The target is the ssDNA binding protein from Korravirus.

Target sequence: MPKLNKKLAAAVETAEVVSGDFPLLDNGYYYAQLGDVEVQDGNYAPVWNATLENLHKQSTNEKASGKQWLRLNVVSDEKAPANYTNGDKKWASFHSMSQGQLRGFFEAFGYTPDSDTDEMRGEWALIKVGTRIISSGDRKGEKVNEVKSIGPVPDDFDSTELEPEGDDTF

Starting minibinder sequence: SSEEERRKYFANFILTKILFYAVIDGDKERAISLAEDALEEILSFYAPPFTKEDFIELIEELIEDYKGDEEAVKVLKEYLEYIKSQ

Structure prediction before any mutation:
């Protein structure tokens, strides 16, 4: 298969790994609250790094430690920037994938894509957390978590039934 | 139902992520890992209101959506054939 811009992909992948200094979570579904959404520069488009916090395993409502992050390419322009050299068809696909994932992100929290993410803070979504093995570079073979999917919480979701925040002594 | 719609959100998000890694990122190993996880979800015995047939229909919709990108269509068709064989 032809390879796409590996430097863009590697930069995004590396950032996710660095932010994963927290203990590995078991694979599965978690309730998560939206924290901050940080805007970062990408090579061709902005990247949103959404913090997912207060994780609770869906199967048990037990509090999980640490945080997860969801990185979203924000490709708003249908026209490729001048420095994009992989062709108009690839850019169109990148735009479509970006718009689909952004829509899924907003709708997971019950919002529309024209919303301000600051208004979404504290809202709950359901995330699918998995594990991947780093495939290249100095950390090859290391296991890290990945947020594989996100969607709305079930209609019967009740945050008052979740395990309370533990007494975290310093 | 609303649970079927929720599963559709999850499925669509995973499929789009698979396409990103396979087509844009060129990270085949990561794309395959995601594809295997998506299949495990569909074959779960724990009350799947979102059926294998619903997943197939979603992939067919995505094939139409990406019809201008031959590599994306190839990835989706290969995955579709794999799903149908399971």
């Amino acid at each position: 298969m032809p390879k796409l811009n590996k430097k863009l992909a590697a930069a995004v992948e590396t950032a996710e790994v660095v932010s994963g200094d927290f203990p590995l979570l078991d694979n599965g579904y978690y309730y998560a609250q939206l924290g901050d959404v940080e805007v970062q520069d990408g090579n061709y488009a902005p990247v949103w790094n959404a913090t997912l916090e207060n994780l609770h395993k869906q199967s048990t409502n037990e509090k999980a430690s640490g945080k997860q992050w969801l990185r979203l390419n924000v490709v708003s322009d249908e026209k490729a920037p001048a420095n994009y050299t992989n062709g108009d068809k690839k850019w169109a696909s990148f735009h479509s994938m970006s718009q689909g994932q952004l829509r899924g992100f907003f709708e997971a929290f019950g919002y529309t894509p024209d919303s301000d993410t600051d208004e979404m803070r504290g809202e709950w979504a359901l995330i699918k957390v998995g594990t991947r093995i780093i495939s290249s570079g100095d950390r090859k073979g290391e296991k890290v978590n990945e947020v594989k999917s996100i969607g709305p919480v079930p209609d019967d979701f009740d945050s008052t039934e979740l395990e309370p925040e533990g007494d975290d002594t310093f | 139902s609303s649970e079927e719609e929720r599963r559709k959100y999850f499925a669509n998000f995973i499929l789009t992520k698979i396409l990103f890694y396979a087509v844009i990122d060129g990270d085949k190993e990561r794309a395959i890992s995601l594809a295997e996880d998506a299949l495990e979800e569909i074959l779960s015995f724990y009350a799947p209101p979102f059926t294998k047939e619903d997943f197939i229909e979603l992939i067919e919709e995505l094939i139409e959506d990406y019809k201008g990108d031959e590599e994306a269509v190839k990835v989706l068709k290969e995955y579709l054939e794999y799903i149908k064989s399971q």

All structures here were modelled, and the effects on binding were predicted from them rather than measured.

## Mutant 1

What Y9I, T16N and F50L did to predicted binding was strengthen it. In the binder's first helix, I9 gave up tyrosine's hydrogen bond to target E107 but packed against both E107 and P152. Binder N16 lay against target G100 instead of M97 and Q101, while loop position 50 made no steady contact either way. No single substitution could be credited, and all three entered the running best.

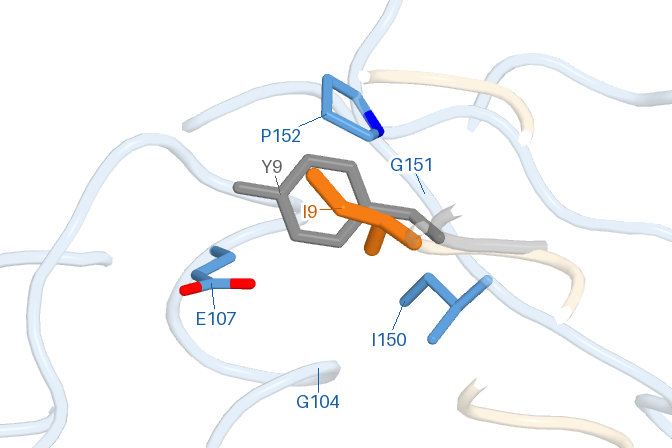
Y9I near target E107 and P152, with the old side chain gray, the new one orange and target residues blue. Dashes in these pictures mark polar contacts in a single prediction; the description keeps to bonds found in a majority of the models.

## Mutant 2

For binding this target, K17W with I24M was predicted to be strongly unfavorable. Binder K17 had formed a salt bridge with target E146 and a hydrogen bond to the V147 backbone; tryptophan instead rested against Q101. Binder M24 kept most of isoleucine's contacts, making the lost lysine the likelier cause.

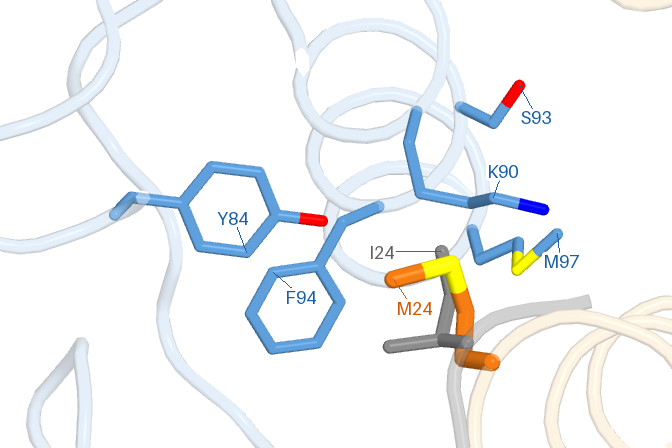
I24M beside target K90, S93, F94 and M97.

## Mutant 3

R6L, F13I and L34F rendered the binder far less potent in the prediction. The mutant could not be placed reliably, leaving only the old contacts as clues. Binder R6 had touched target P152 and P154, binder L34 had touched target K148, and binder F13 had nestled among target L70, L72, Q101, G104, S149 and I150. Isoleucine may have underfilled that pocket.

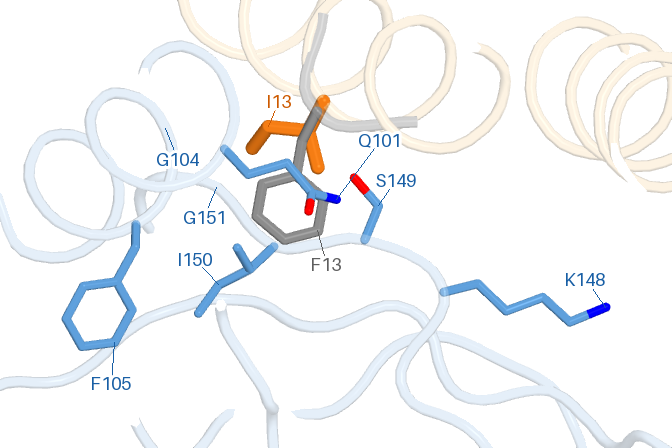
F13I laid onto the earlier design's pose, near target Q101, G104 and I150.

## Mutant 4

The computed effect of R6V, F13H and F20Y on binding, judged against the running best, was a large reduction. Again, no dependable binding arrangement emerged. Histidine may have been too polar for the pocket around binder F13, though losing arginine or adding a hydroxyl beside target F94 could also have mattered.

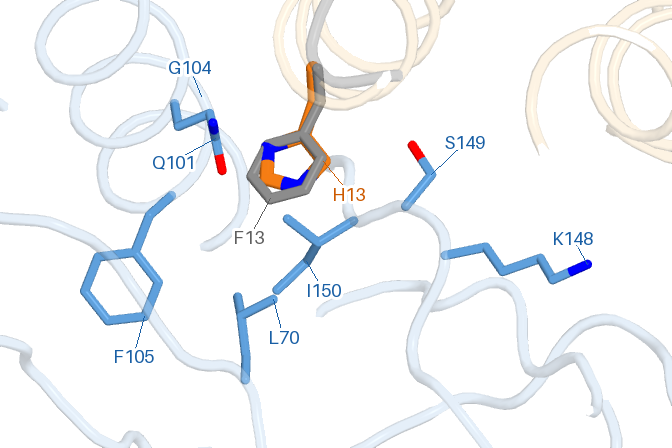
F13H with target L70, Q101, S149 and I150.

## Mutant 5

In summary, K17F, L19I and E71Q were a large predicted setback. Binder F17 packed against target L70, Q101 and K148 but could not supply lysine's polar bonds. Binder I19 only grazed target M97, where leucine had packed, and binder Q71 lacked the salt bridge to target K90. Any of these losses could have contributed.

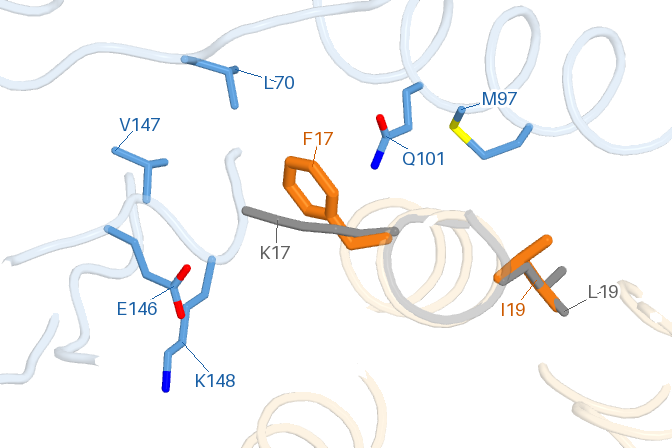
K17F and L19I near target M97, Q101, E146 and K148.

## Mutant 6

What F10L and I14T did to modelled binding was strengthen it. Binder L10 let go of target Y29 and L126 but stayed against the strand at S149, I150 and G151. Binder T14 replaced packing on target S149 with a hydrogen bond, plausibly a better match for serine. Binder E3 also gained contacts with target P154 and D155, although binder K17 lost its salt bridge. Both substitutions were carried forward.

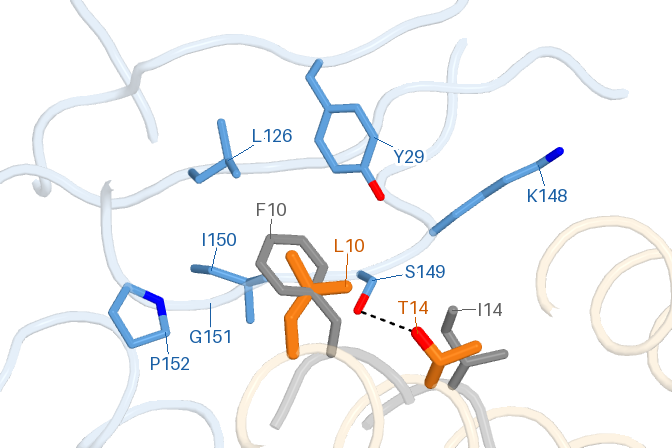
F10L and I14T beside target Y29, S149, I150 and G151.

## Mutant 7

Against this target, K17G, I24V and L34G were computed to be highly unfavorable. The glycines removed packing on target K148 and a hydrogen bond to the V147 backbone, while binder V24 no longer reached target M97. Glycine's flexibility may also have destabilized the binder's first and second helices.

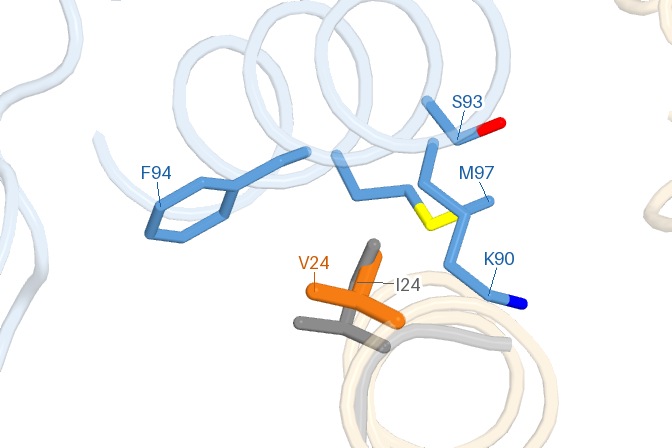
I24V with target S93, F94 and M97.

## Mutant 8

L19Y and R30K were predicted to render the binder much less potent. Binder L19 had rested on target M97, and binder R30 had paired with target E146 despite the like charge of nearby R132. Tyrosine may have been too bulky or lysine too short, but there was no trustworthy model of the complex to check.

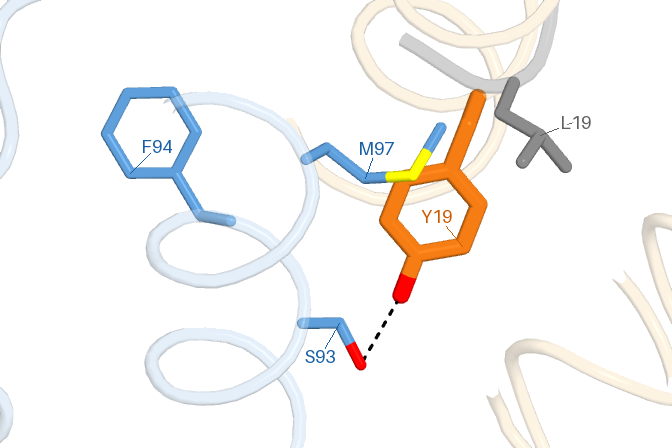
L19Y near target S93, F94 and M97.

## Mutant 9

Judged against the running best, the expected effect of R6L and T14V was a large reduction in binding. Binder L6 still touched target P152 but lost arginine's salt bridge to D155 and hydrogen bond to the V153 backbone. Binder V14, similar in size to threonine, had no hydroxyl to bond with target S149. Nonpolar packing apparently did not make up for these combined losses.

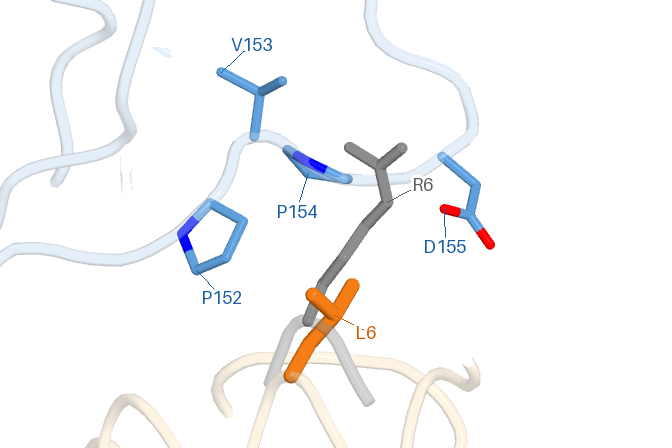
R6L beside target P152, V153, P154 and D155.

## Mutant 10

Taken together, S2Y, R6L and F20I amounted to a predicted setback. The binder shifted, with its Y2 lying along target P152 to P154, its L6 against target L126 and G151, and its I20 against target F94, M97 and Q101. Binder positions 2, 3 and 6 all lost polar bonds to target D155, which may have outweighed the new packing.

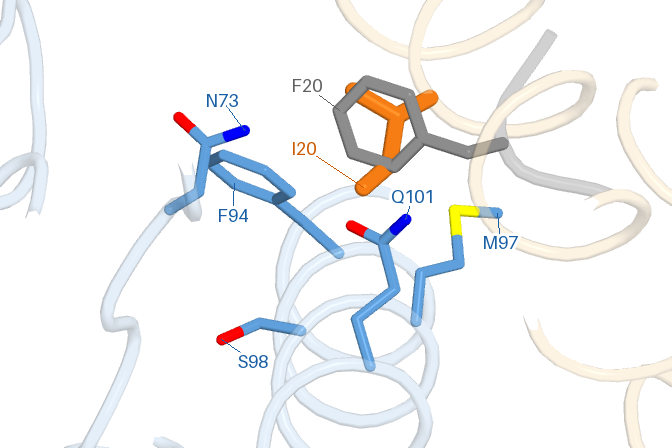
F20I near target F94, M97 and Q101.

## Mutant 11

What I9K, K17W and L34W did to computed binding was weaken it sharply. Binder I9 had contacted target E107 and P152, while binder K17 and L34 had both leaned on target K148. Two tryptophans may have crowded that spot, but the mutant's placement was too uncertain to tell.

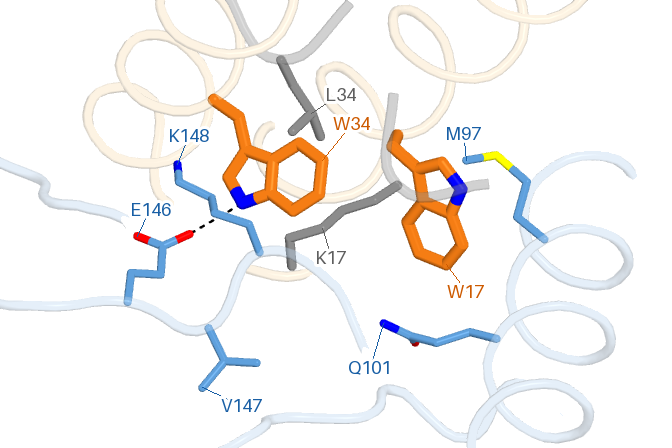
K17W and L34W with target E146, V147 and K148.

## Mutant 12

On binding to the target, R6A, F20W and E41D had essentially no predicted effect. Binder A6 lost the polar bonds to target V153 and D155, whereas binder W20 reached beyond target F94 to N73, M97 and S98. Binder D41 preserved glutamate's bonds to target Y29 and K128. Gain and loss may have cancelled, and the running best stayed unchanged.

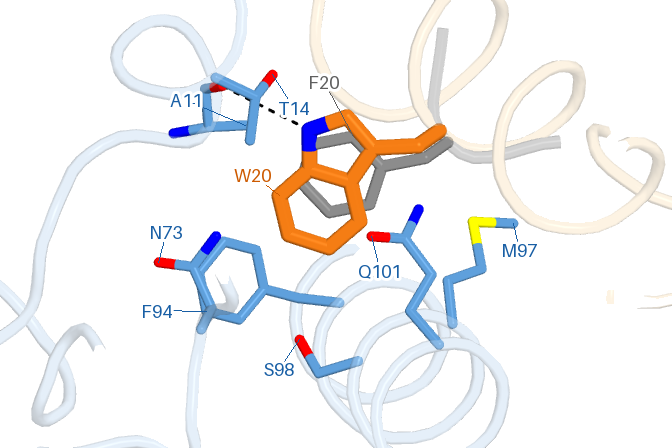
F20W among target N73, F94, M97 and S98.

## Mutant 13

R6K, Y66F and G68D rendered the binder more potent in the prediction. Binder K6 retained the salt bridge to target D155 and the hydrogen bond to the V153 backbone. In the binder's third helix, F66 added target S93 to its packing on S96 and M97, while the binder's loop residue D68 merely brushed target K89. The contacts did not single out a cause, and all three substitutions joined the running best.

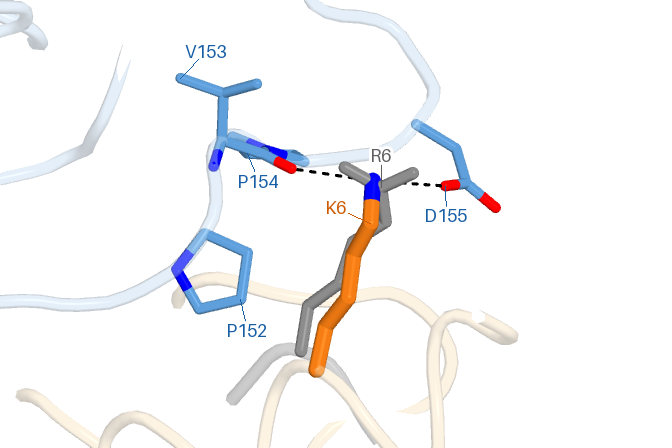
R6K beside target P152, V153 and D155.

## Mutant 14

The modelled effect of F20M and E41D, compared with the running best, was about neutral. Binder M20 covered target F94 and M97 as phenylalanine had, adding S98, and binder D41 again held target Y29 and K128. Each replacement seemed to do its predecessor's job, and neither was carried forward.

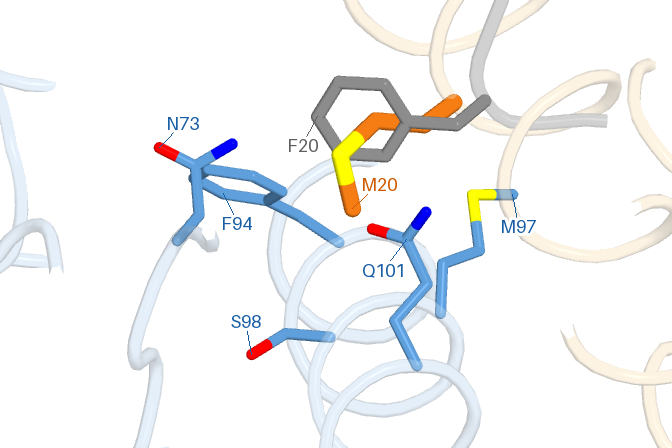
F20M near target F94, M97 and S98.

## Mutant 15

In sum, D25E and Y46L were a setback for predicted binding. Binder position 25 had no steady target contact before or after. The binder's loop residue Y46 had hydrogen-bonded to the backbone of target P152 and packed against P154; leucine did neither, which probably explained the decline.

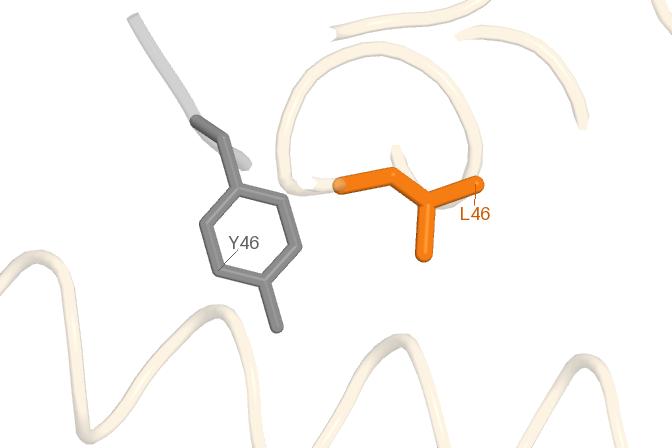
Y46L, with the old binder laid onto the new pose and no target residue close enough to draw.

## What the target wants

The best design overall was mutant 13, predicted to bind far better than the start. It carried R6K, Y9I, F10L, I14T, T16N, F50L, Y66F and G68D.

Final sequence: SSEEEKRKILANFTLNKILFYAVIDGDKERAISLAEDALEEILSFYAPPLTKEDFIELIEELIEDFKDDEEAVKVLKEYLEYIKSQ

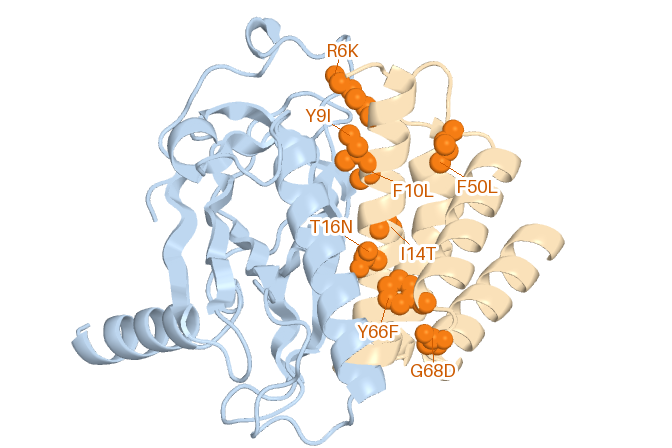
The final complex, with the target pale blue, the binder pale orange and side chains that differ from the start as orange spheres.

Because substitutions always came in groups, the preferences at single positions are inferences. The predictions favored a first helix with nonpolar side chains at its main contacts: I9 and L10 near target I150 to P152, F13 in the pocket by target L70 and Q101, and L19, F20 and I24 over target F94 and M97, joined by F66 from the binder's third helix. Binder position 20 also accepted methionine or tryptophan.

Around this core, they favored polar partners: a positive residue at binder position 6 for target D155, a hydroxyl at 14 for target S149, either acidic residue at 41 for target Y29 and K128, and tyrosine at 46 for the backbone of target P152. Binder K17, R30, L34 and E71 were best left in place.

The predictions disfavored mutants that replaced binder F13 or L19, put an aromatic residue or glycine at 17 or 34, or put leucine or valine at 6.